# Tuning a minibinder against a DUF3489 domain-containing protein

Our target was the DUF3489 domain-containing protein from Agarilytica rhodophyticola.

Target sequence: MIKLTNTQTTILSNAAQRETGSIYPLPNTINKGIESRVISSLIKKQFIDEKNGDYTINANGFKAIGLAPREKSKTSKNDIILQLVSAKEGATLEALCEATSWQKHSVRGAISTLKTKGHKIVSSKDKDGSRTYTLKKDPTPSISSGH

Starting binder: SMFSMIDDIIEREFVAIINEAKRRGLSPEKIRMLIGTFNGLYYLAVVAEELAERLRRAGESEEVPREIARRVLRRVLRTVRELKRFVANQ

Every structure and binding outcome here was computed rather than measured.

## 1. E50->A

Against the starting design, E50->A was predicted to leave binding about unchanged. Neither the glutamate nor the alanine, on the binder's second helix, kept in touch with the target, so there was apparently little to lose. The starting sequence remained our working design.

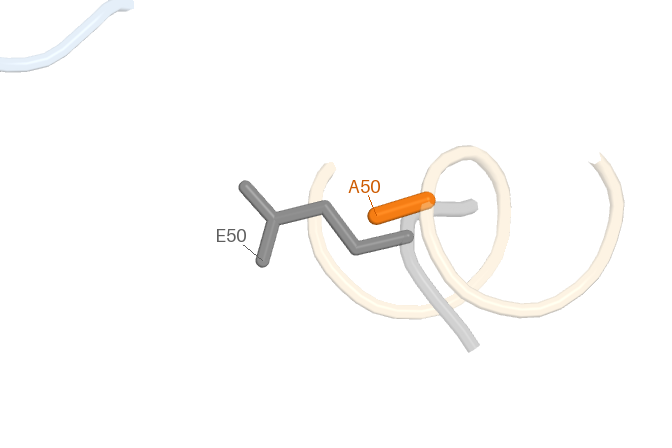
E50->A, with no target residue near enough to draw; close-ups show old side chains in gray, new ones in orange and target residues in blue. Only one of the repeated predictions is pictured each time, with dashes for its possible hydrogen bonds; only those that persist from model to model count as bonds in the text.

## 2. F14->L

F14->L was expected to impair binding severely. On the binder's first helix, F14 had rested against the target's G109, S112 and T116. With leucine, the complex could not be modelled reliably. Glycine leaves an open patch on a helix, and a broad, flat ring may cover it better than a branched side chain. We kept F14.

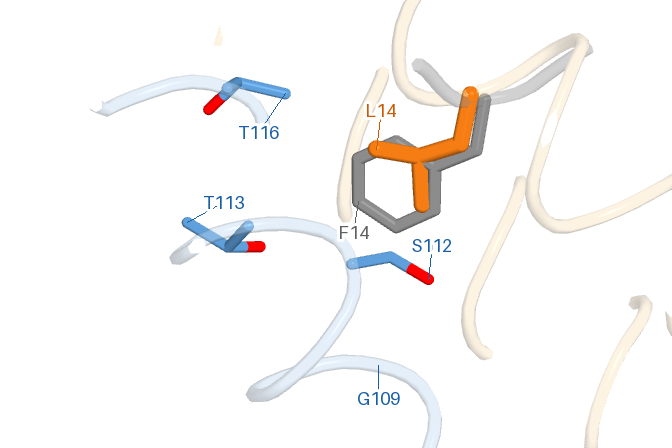
F14->L beside target G109, S112, T113 and T116.

## 3. D8->R

Introducing D8->R left predicted affinity about the same. The binder's D8, on the first helix, had formed a salt bridge with target R131, and arginine instead lay against that residue, positive beside positive. Tolerating a charge reversal suggested that this bridge contributed little. D8 stayed.

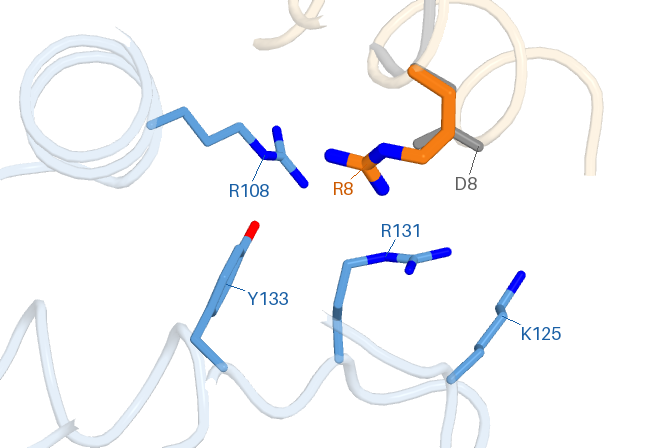
D8->R near target R108, K125, R131 and Y133.

## 4. D7->Y and I9->M

Next came D7->Y with I9->M, both on the first helix: a better binder, as modelled. D7 had both touched target R108 and paired with its charge. Tyrosine gave up the salt bridge but still lay against the arginine, a favorable partner for aromatic rings. Position 9 made no lasting target contact before or after. That made tyrosine the likelier cause, though the pair was never separated. Both mutations entered the working design.

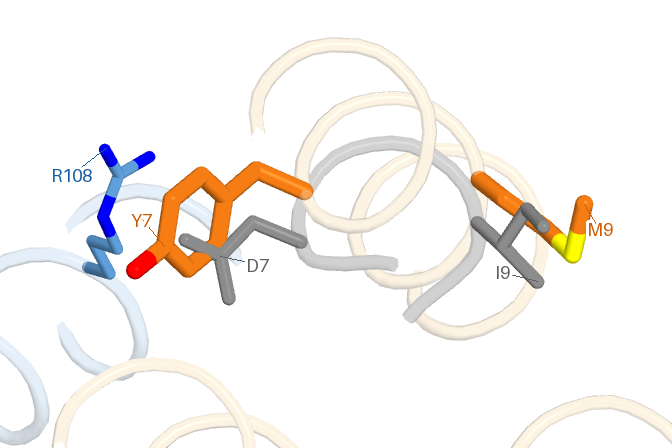
D7->Y and I9->M, with target R108.

## 5. Y42->F

The Y42->F variant was predicted to bind less strongly. From the second helix, either ring sat against target H105, R108 and G109, but only tyrosine could hydrogen-bond to S112. The binder's F14 picked up a contact with G109, apparently too little to make up for the missing hydroxyl. We retained Y42.

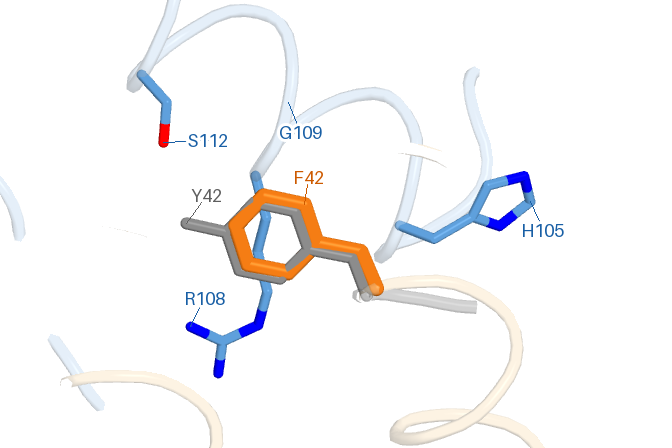
Y42->F among target H105, R108, G109 and S112.

## 6. F14->M

Against the working design, F14->M was predicted to make a much poorer binder. Phenylalanine here spanned target S112, T113 and T116, whereas methionine no longer reached T116. Since leucine had also fared badly, greasiness alone seemed insufficient, and the ring's shape probably mattered. F14 stayed.

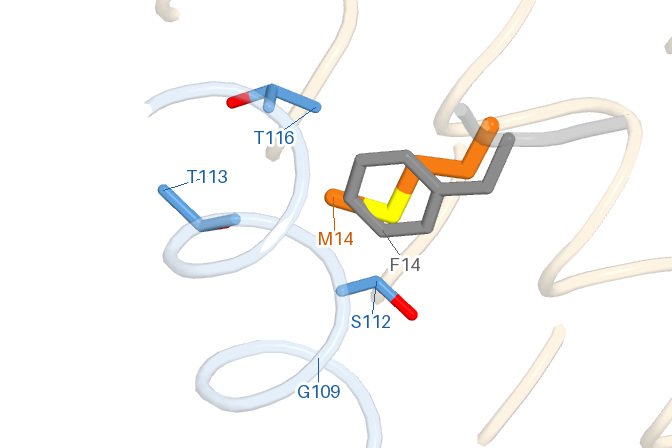
F14->M facing target G109, S112, T113 and T116.

## 7. S4->D

S4->D was predicted to improve binding. Near the start of the first helix, serine had hydrogen-bonded to target R131. Aspartate instead settled against K125 and formed a salt bridge with it. Both target residues are basic and sit on strands, so a negative charge plausibly suited this corner. We carried D4 forward.

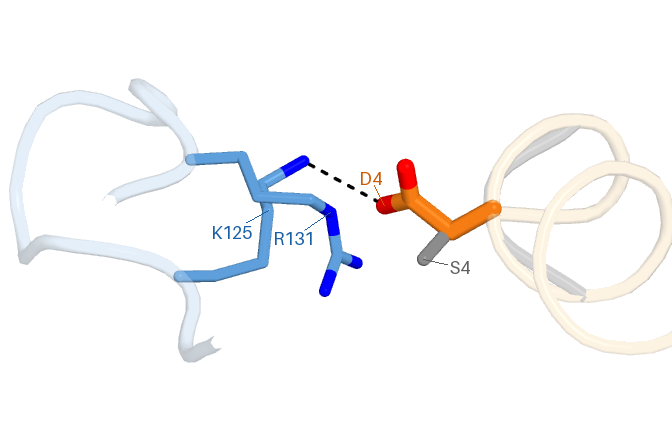
S4->D near target K125 and R131, with the old binder laid onto the new pose.

## 8. F14->R

Introducing F14->R sharply lowered predicted affinity. In place of the ring's fit against target S112, T113 and T116, we got no dependable binding arrangement. Arginine presumably fitted that patch poorly, and it also brought positive charge toward an already basic surface. We left F14 in place.

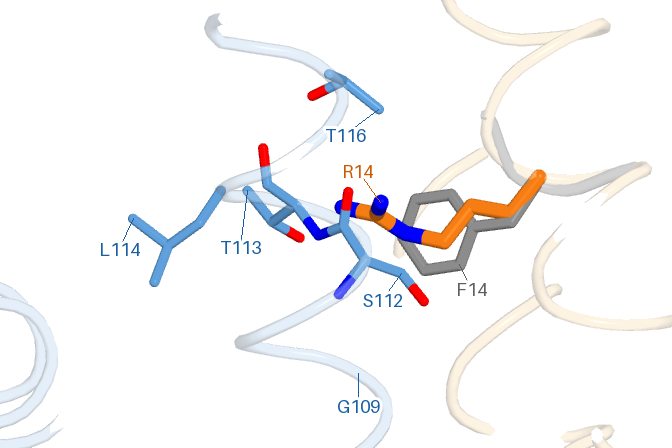
F14->R, laid onto the earlier design's pose, beside target G109, S112, T113, L114 and T116.

## 9. K22->Q

We then had K22->Q: predicted to be a neutral change. Late in the first helix, the binder's lysine had hydrogen-bonded to the backbone of target T116, which glutamine only grazed. That peripheral bond seemed dispensable, but the working design kept K22.

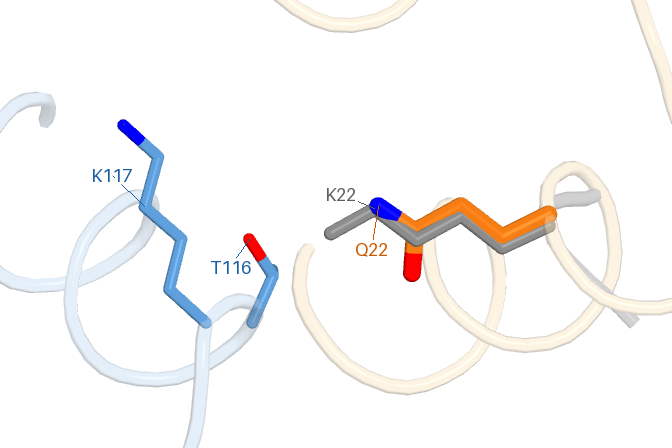
K22->Q near target T116 and K117.

## 10. Y7->E

The Y7->E variant was expected to bind more weakly. Glutamate preserved tyrosine's contact with target R108 and added salt bridges to it and to K104. Elsewhere on the binder, D8 and E11 paired with R108, and E49 with K104. So why the predicted loss? The contacts alone did not explain it, but exposed salt bridges compete with water and may have been worth less than a ring against arginine. Y7 stayed.

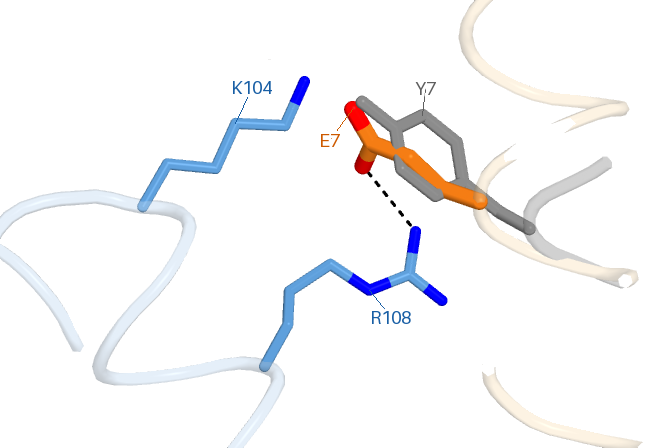
Y7->E with target K104 and R108.

## 11. D4->E and Y7->G

Against the working design, D4->E with Y7->G was predicted to give a far poorer binder. E4 kept the aspartate's interactions with target K125 and added a bridge to R131, while glycine hardly met R108, where tyrosine had rested. The binder's D8 and E11 gained bridges to R108, and its V46 lost touch with K104. Removing the ring for a helix-weakening glycine looked the likelier culprit, though neither mutation was tested alone. We adopted neither.

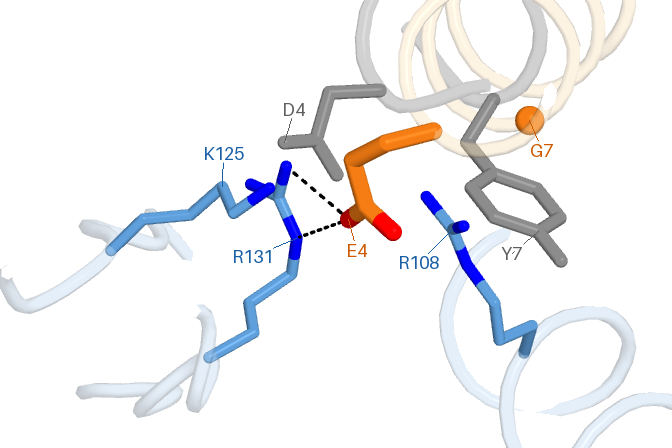
D4->E and Y7->G, with target R108, K125 and R131.

## 12. R32->K

R32->K made little difference to computed binding. This second-helix position had no persistent target contact with either side chain, and the swap preserved its charge, so a neutral result made sense. We kept R32.

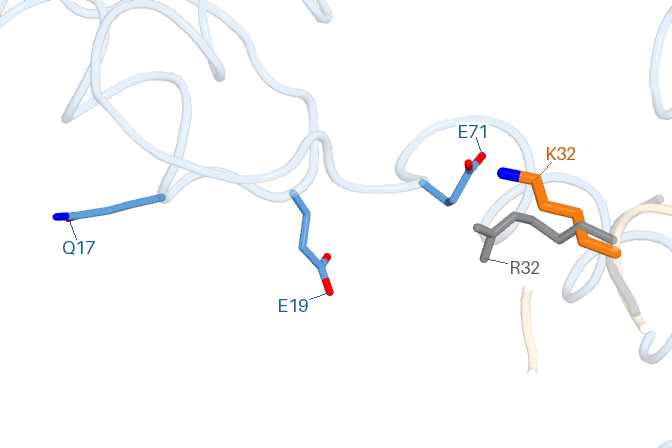
R32->K, with target Q17, E19 and E71.

## 13. F14->L and N39->S

Introducing F14->L and N39->S together greatly lowered predicted affinity. Leucine held on to target S112 but lost the ring's contacts with T113 and T116. On the second helix, N39 had brushed target H105 and G109, and serine made no stable contact. F14->L alone had already been very costly in the starting design, so it could account for the drop, leaving serine's effect unknown. Both were set aside.

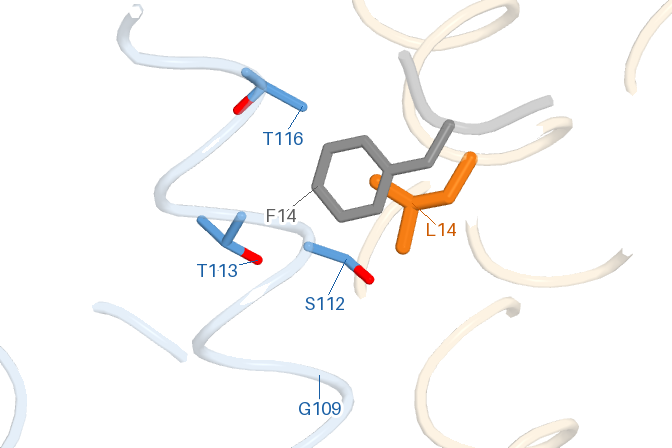
F14->L beside target G109, S112, T113 and T116.

## 14. N39->W

Then came N39->W: modelled as a much worse binder. Where asparagine had only skimmed target H105 and G109, tryptophan pressed against S106, G109 and A110 and hydrogen-bonded to the G109 backbone. Those added contacts did not explain the result. Perhaps the bulky ring forced the binder into a less favorable seating. N39 stayed.

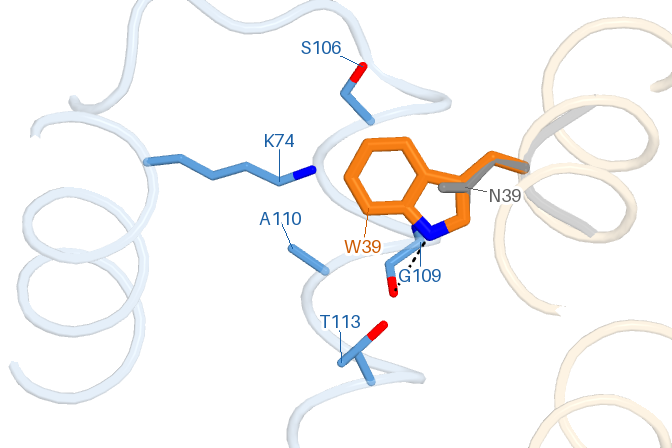
N39->W near target K74, S106, G109, A110 and T113, with the old binder laid onto the new pose.

## 15. N39->L and Y42->M

The variant carrying N39->L and Y42->M was predicted to bind far less strongly. No trustworthy complex emerged, so we could not see what replaced N39's light touch or Y42's contacts with target H105, R108, G109 and S112. Methionine lacks both tyrosine's ring and its hydroxyl, a plausible cause, but leucine may have contributed too. Neither was carried forward.

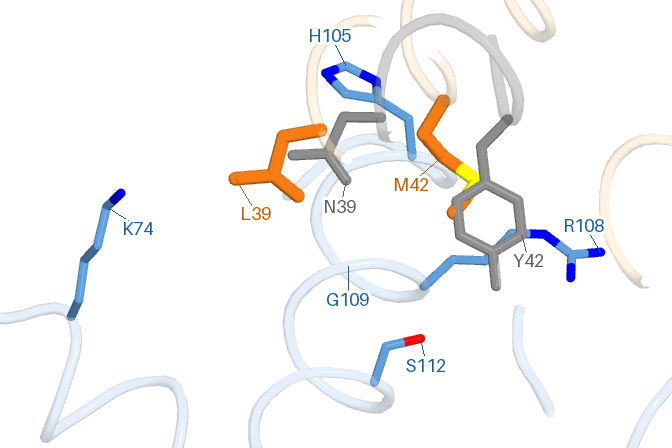
N39->L and Y42->M, with target K74, H105, R108, G109 and S112.

## 16. E11->D

Against the working design, E11->D was predicted to make a better binder. On the first helix, E11 had formed a salt bridge with target K115. Aspartate kept it, nestled against that lysine and added a hydrogen bond to S112. Being one carbon shorter apparently placed the same charge where it could serve both partners. D11 joined the working design.

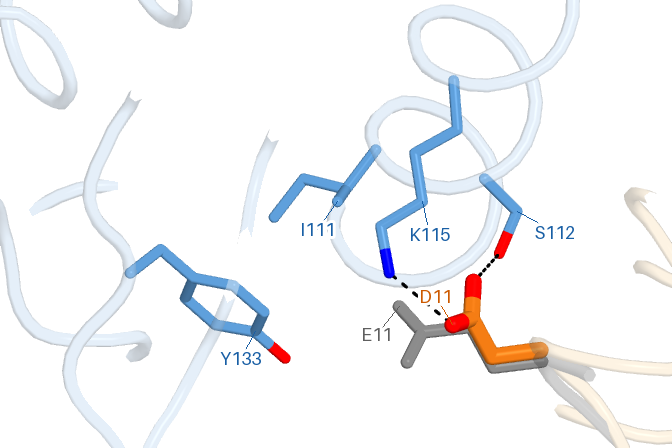
E11->D among target I111, S112, K115 and Y133.

## 17. D4->S

D4->S was expected to weaken binding. By now, D4 formed salt bridges with both target K125 and R131. Serine still touched K125 and hydrogen-bonded to R131, but offered no charge. The binder's D11 also lost its hold on S112 and K115, suggesting that D4 helped seat this stretch of helix. We kept D4.

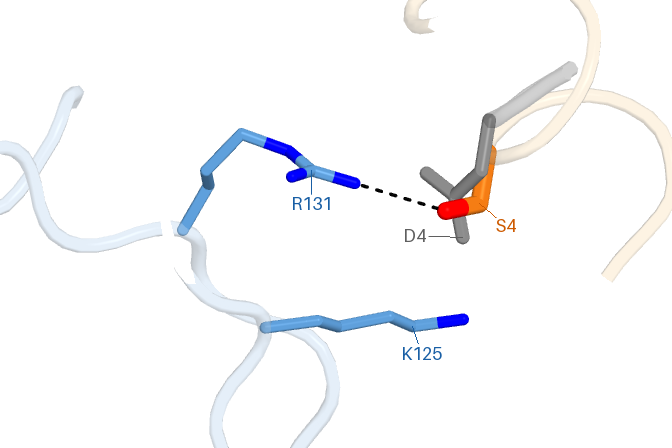
D4->S with target K125 and R131.

## What the predictions favor

The best design overall came from trial 16 and carried S4->D, D7->Y, I9->M and E11->D. Its interface was modelled with confidence, and it was predicted to bind far better than the start.

Final binder: SMFDMIYDMIDREFVAIINEAKRRGLSPEKIRMLIGTFNGLYYLAVVAEELAERLRRAGESEEVPREIARRVLRRVLRTVRELKRFVANQ

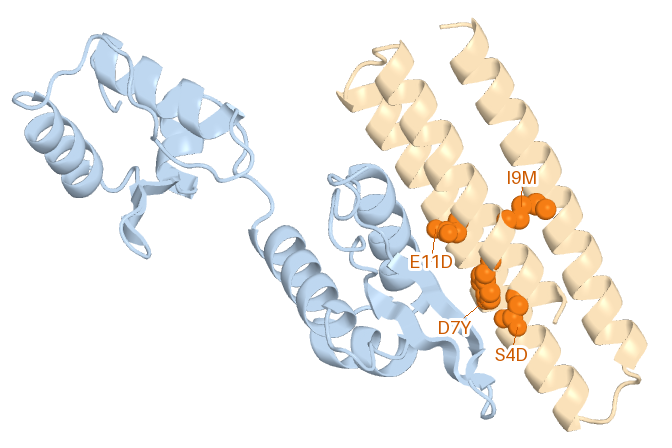
The final complex, with the target in pale blue, the binder in pale orange and side chains that differ from the start as orange spheres.

So what did this target want? The predictions favored aromatic rings along its helical face: binder F14 over G109, S112, T113 and T116, Y7 against R108, and Y42 against H105, R108 and G109, with its hydroxyl reaching S112. They also favored well-placed short acids, with binder D4 meeting K125 and R131, and D11 meeting K115 and S112.

The binder's V15, I18, Y43 and V46 added contacts but were never varied. The substitutions tried at binder positions 8, 22, 32 and 50 mattered little.

The predictions argued against replacing F14 with leucine, methionine or arginine, removing Y42's hydroxyl, putting tryptophan at 39, or giving up the charge at 4. Even on this basic surface, they preferred a ring to an acid at binder position 7, so extra salt bridges alone were a poor guide.